Changing a nanobody against a Bradyrhizobium tetratricopeptide repeat protein

The target, a tetratricopeptide repeat protein from Bradyrhizobium: MAGGEYGYCLAIALKALERFDESVPLLLEQAQIVQPDAMSWFQLATAYASVGWWREAIDAYERALALDPDYAVAMFDLGGAHWNSGDAATAAEVWAAALERFPDHELSGKLRCNFSFLFSDPAAGQPGDGAR

The starting nanobody (VHH): QVQLQESGGGLVQPGGSLRLSCAASGDISSINIVGWYRQAPGHQRELVAVKVSNGEEFYTESVKGRFTISRDNARKMVYLQMNSLKPEDTAVYYCNAMKFRTGYNPLDAEHYWGQGTQVTVSS

The site is mostly helical and rich in aromatic side chains. Initially, the binder's CDR1, CDR2 and framework L47 gather around target W83, F115 and F117, while CDR3 spreads over target residues including W54, F76, W95 and N114. Numbering runs sequentially along each chain, without an antibody scheme. All structures and outcomes here are computed predictions, and no binding has been measured.

Q: Trial 1 makes M98L in CDR3, with the starting nanobody as the baseline. What happens?

A: The change is predicted to be neutral and is not kept. The pose shifts, but leucine rests against target N114 as methionine does, so either hydrophobic side chain seems to serve.

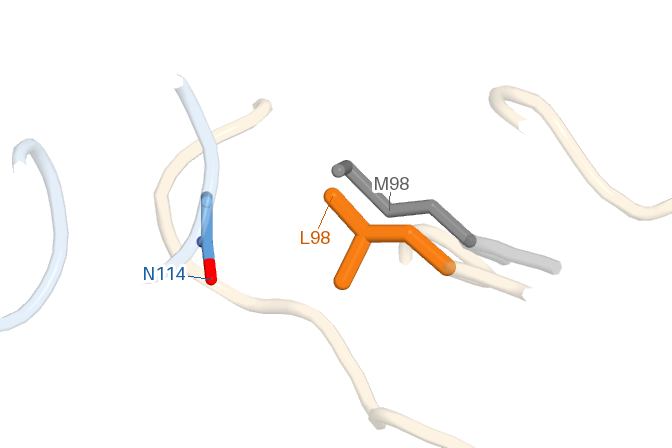
M98L beside target N114, with the old side chain gray, the new one orange and the target blue. In every panel, a dashed line is a polar contact in that particular model; the description keeps to bonds found in a majority of the models.

Q: Trial 2 makes V50L/F100V/Y104N across CDR2 and CDR3. How does it fare?

A: Predicted binding is far weaker, and the baseline stays. The original residues touch target F117, F115 and the A49, S50 and W54 patch, respectively. Losing two aromatic rings may be costly, but the variant cannot be placed reliably, leaving its contacts unknown.

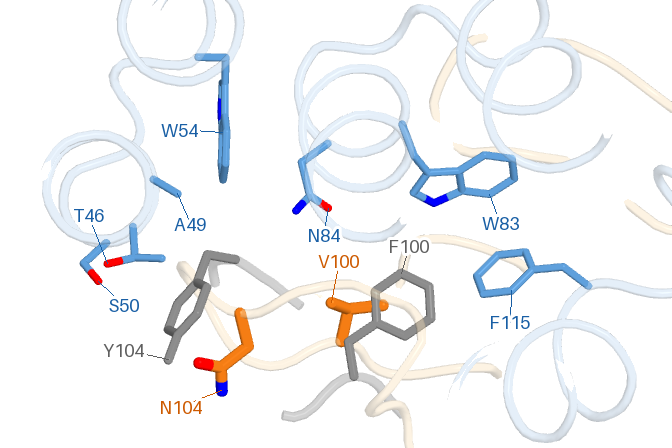
Y104N and F100V with target A49, S50, W54 and F115.

Q: What does F58I/N105F, in CDR2 and CDR3, do in trial 3?

A: The pair is predicted to be strongly deleterious and is dropped. In the baseline, binder F58 lies against target F117 and L118, while binder N105 only grazes target D77. The variant's position is too uncertain to show which change matters.

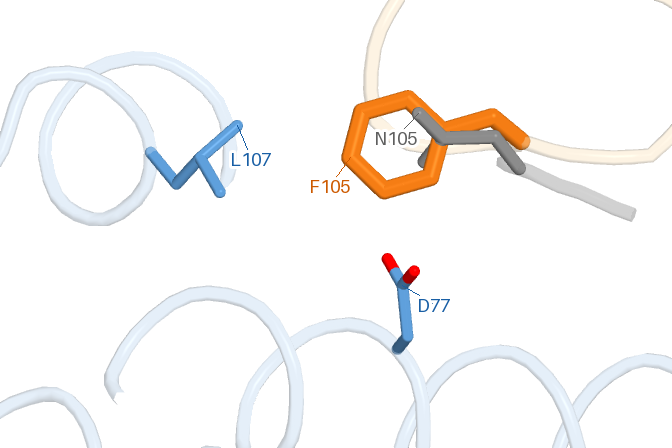
N105F with target D77 and L107.

Q: Trial 4 combines V52A/F58W/F100R in the same two loops. What follows?

A: Predicted affinity rises, and this becomes the baseline. Binder A52 still touches target W83, and binder W58 keeps target F117 while hydrogen bonding to target S120. Arginine at 100 gives up target F115 without finding a steady partner.

The pose shifts, bringing binder N54 and E56 against target W83, with N54 bonding to its backbone. CDR3 loses a hydrogen bond to target N114 and a contact with target L107. The smaller alanine may let CDR2 approach more closely, but no single change can be credited.

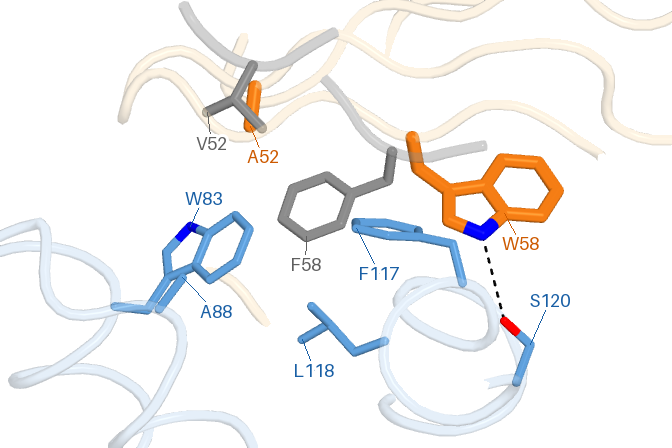
F58W and V52A with target W83, F117, L118 and S120.

Q: What is the effect of L107E, in CDR3, in trial 5?

A: The predicted effect is negative, so leucine stays. It contacts target F76, W95, L111 and F115. Glutamate loses the first two and sits near target D77, probably adding charge repulsion to poorer hydrophobic packing.

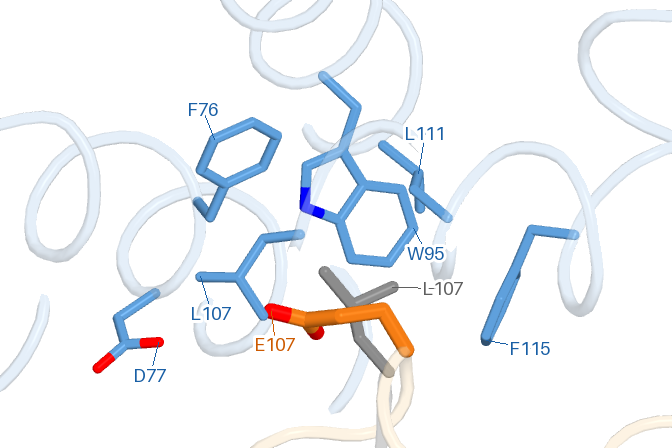
Binder L107E among target F76, D77, W95, L111 and F115.

Q: Trial 6 makes N32D in CDR1. How does the design respond?

A: Predicted binding is stronger, and the change joins the baseline. Asparagine only brushes target W83 and F115, whereas aspartate hydrogen bonds to W83, plausibly because a carboxylate is a good acceptor for the indole NH. Binder E56 also reaches target A88, and binder R100 bonds to target N84.

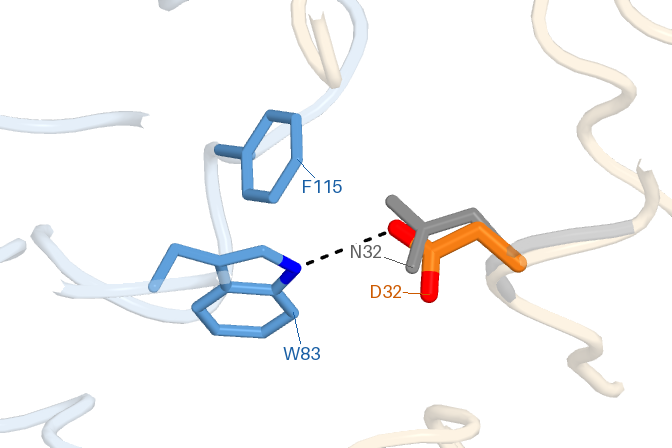
N32D with target W83 and F115.

Q: How does W58S/R100Q/D108G, spanning CDR2 and CDR3, fare in trial 7?

A: Predicted affinity falls sharply, and the baseline stands. The original residues supply, in order, packing and a hydrogen bond at target F117, a hydrogen bond to target N84, and a salt bridge to target K110. Any of these could matter, as the variant has no dependable modelled position.

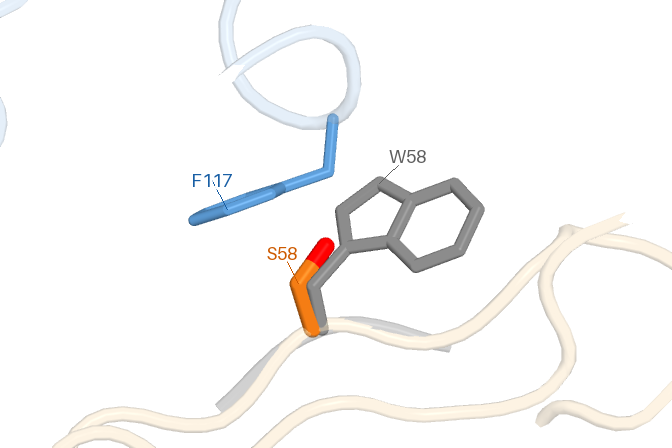
W58S near target F117, with the variant laid onto the baseline's pose.

Q: Trial 8 makes L107S in CDR3. What results?

A: The change is predicted to be strongly deleterious and is discarded. Serine keeps target L111 and F115 and gains a backbone hydrogen bond to target N114, but loses target F76 and W95. A small polar residue apparently cannot fill this hydrophobic pocket.

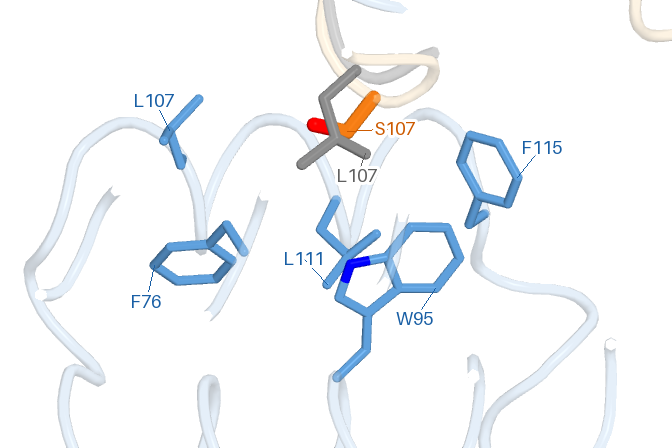
Binder L107S among target F76, W95, L111 and F115.

Q: What comes of R100K/Y104S/L107M, all in CDR3, in trial 9?

A: Predicted binding is much weaker, so none is kept. Lysine preserves the bond to target N84. Serine loses tyrosine's packing against target A49 and W54, and methionine loses target W95. Either loss could contribute, despite new hydrogen bonds to target D77 and N114.

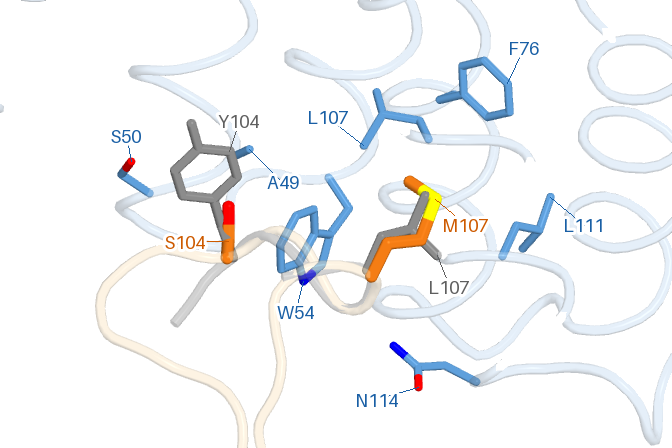
Binder L107M and Y104S with target A49, W54, F76, L111 and N114.

Q: Trial 10 makes D32E/I33F in CDR1. What happens?

A: The predicted effect is strongly negative, and the baseline is unchanged. Glutamate still bonds to target W83, and phenylalanine touches target W83, F115 and F117 as isoleucine does. However, binder N54 and E56 lose their hold on W83, suggesting that a bulkier CDR1 displaces CDR2.

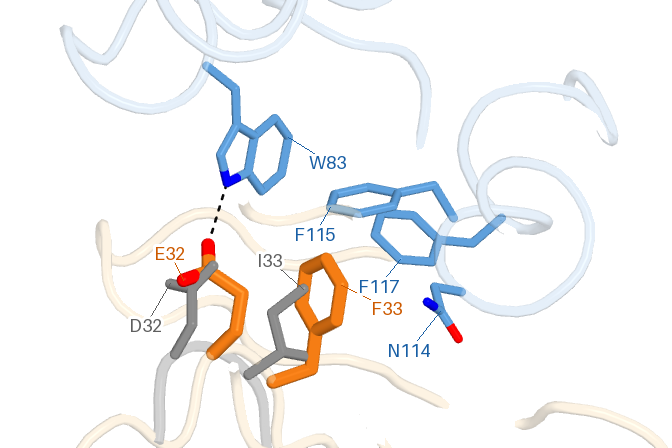
I33F and D32E with target W83, F115 and F117.

Q: What does V50I/A109T, in CDR2 and CDR3, do in trial 11?

A: The pair is predicted to be neutral and is not carried forward. Isoleucine meets target F117 as valine does. Threonine turns a glancing contact with target N114 into a hydrogen bond, so an added bond need not bring a net gain.

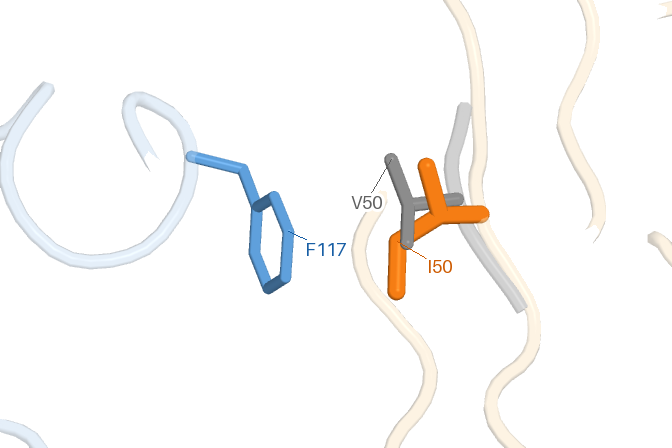
V50I beside target F117.

Q: Trial 12 makes V50T in CDR2. How does it compare?

A: Predicted affinity falls, and valine stays. Threonine is similar in shape but swaps a methyl for a hydroxyl, and most of the contact with target F117 disappears. That ring seems to prefer a nonpolar neighbor.

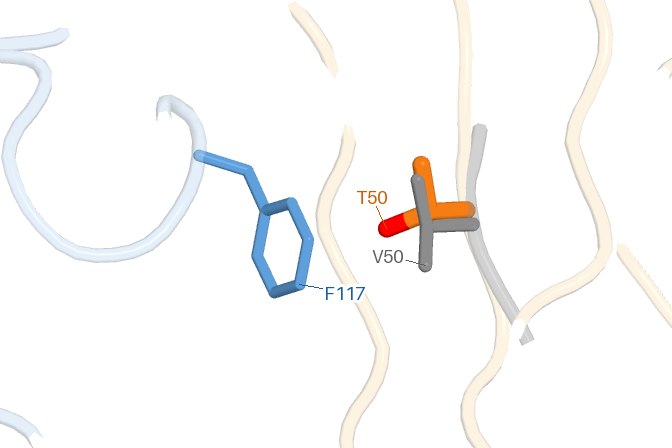
V50T beside target F117.

Q: How does Y104A/P106G/A109S, in CDR3, fare in trial 13?

A: Predicted binding is far weaker, and the baseline holds. Alanine at 104 loses target A49 and W54. Proline's contacts with target G80, W83, W95 and F115 dwindle to a light touch on F115, and glycine may also loosen the loop. Position 109 skims target N114 either way.

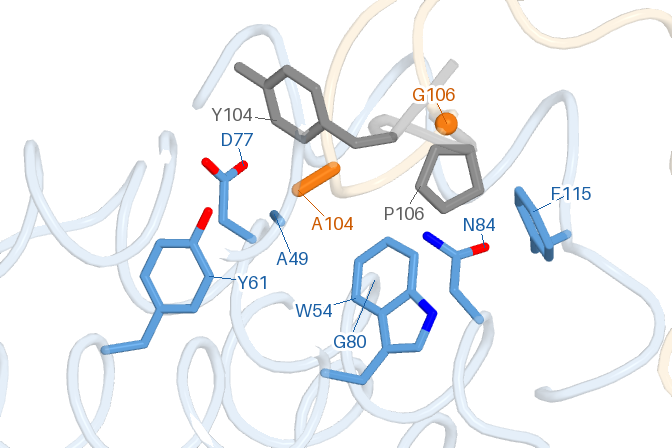
Y104A and P106G with target A49, W54, G80, N84 and F115.

Q: Trial 14 makes E56D/Y104G in CDR2 and CDR3. What follows?

A: Predicted affinity falls steeply, so both are dropped. The shorter aspartate leaves target W83 and scarcely reaches target A88. Glycine loses target A49 and W54 and the backbone bond to target N84. The pose shifts, and binder N54 trades target W83 for G86, so both loops may share the cost.

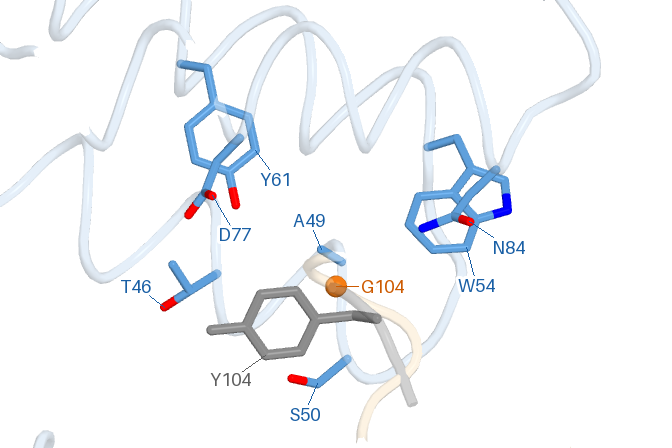
Y104G with target A49, W54, D77 and N84.

Q: What is the effect of R100Y/A109S, in CDR3, in trial 15?

A: The pair is predicted to be deleterious and is set aside. Tyrosine bonds to target W83 in place of arginine's bond to target N84, while position 109 remains marginal at target N114. Contacts are also gained elsewhere, so the interface does not readily explain the decline.

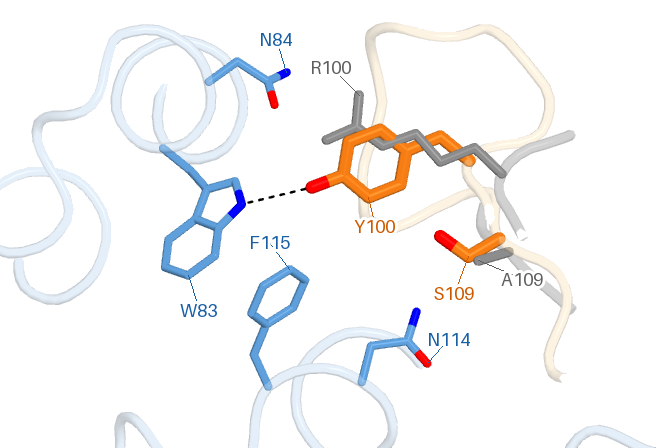
R100Y and A109S with target W83, N84, N114 and F115.

Q: Trial 16 makes M98L/L107I in CDR3. How does it fare?

A: The pair is predicted to be beneficial and is kept. Binder L98 still rests on target N114. Isoleucine retains target F76, W95 and L111 and exchanges target F115 for K110, while the backbones of binder I107 and A109 now bond to N114. M98L alone is neutral in trial 1, which points toward isoleucine, although that comparison uses a different baseline.

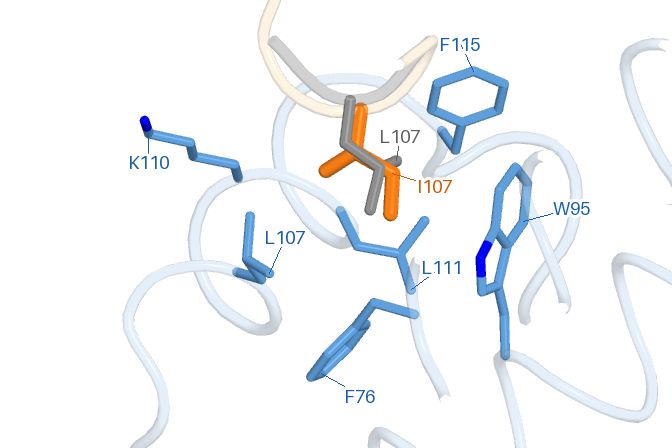
Binder L107I among target F76, W95, K110, L111 and F115.

The best design overall carries N32D/V52A/F58W/M98L/F100R/L107I. Its interface is modelled with confidence, and its predicted binding is far stronger than that of the start.

Its sequence: QVQLQESGGGLVQPGGSLRLSCAASGDISSIDIVGWYRQAPGHQRELVAVKASNGEEWYTESVKGRFTISRDNARKMVYLQMNSLKPEDTAVYYCNALKRRTGYNPIDAEHYWGQGTQVTVSS

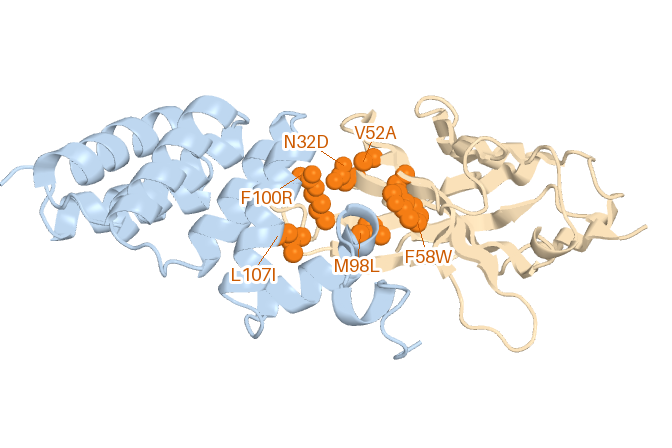
The final complex, with the target pale blue, the binder pale orange and side chains that differ from the start as orange spheres.

Against this target, the predictions favor a CDR3 that covers the hydrophobic surface. The clearest case is binder position 107, where leucine or isoleucine reaches target F76 and W95. They also favor an aromatic residue at binder 104 against target A49 and W54, and proline at 106 against target W83 and W95, although these two are altered only alongside other changes. Target F117 is suited by nonpolar valine or isoleucine at binder 50 and, less certainly, an aromatic ring at 58.

Around that core, the predictions favor enclosing target W83 with a hydrogen-bonding aspartate at binder 32, together with binder I33, A52, N54 and E56. The best design also pairs binder R100 with target N84, binder D108 with target K110, and the CDR3 backbone with target N114. The predictions argue against small polar or acidic residues at 107, a hydroxyl at 50, enlarging 32 and 33 together, and combinations that strip the rings from 58, 104 or 106.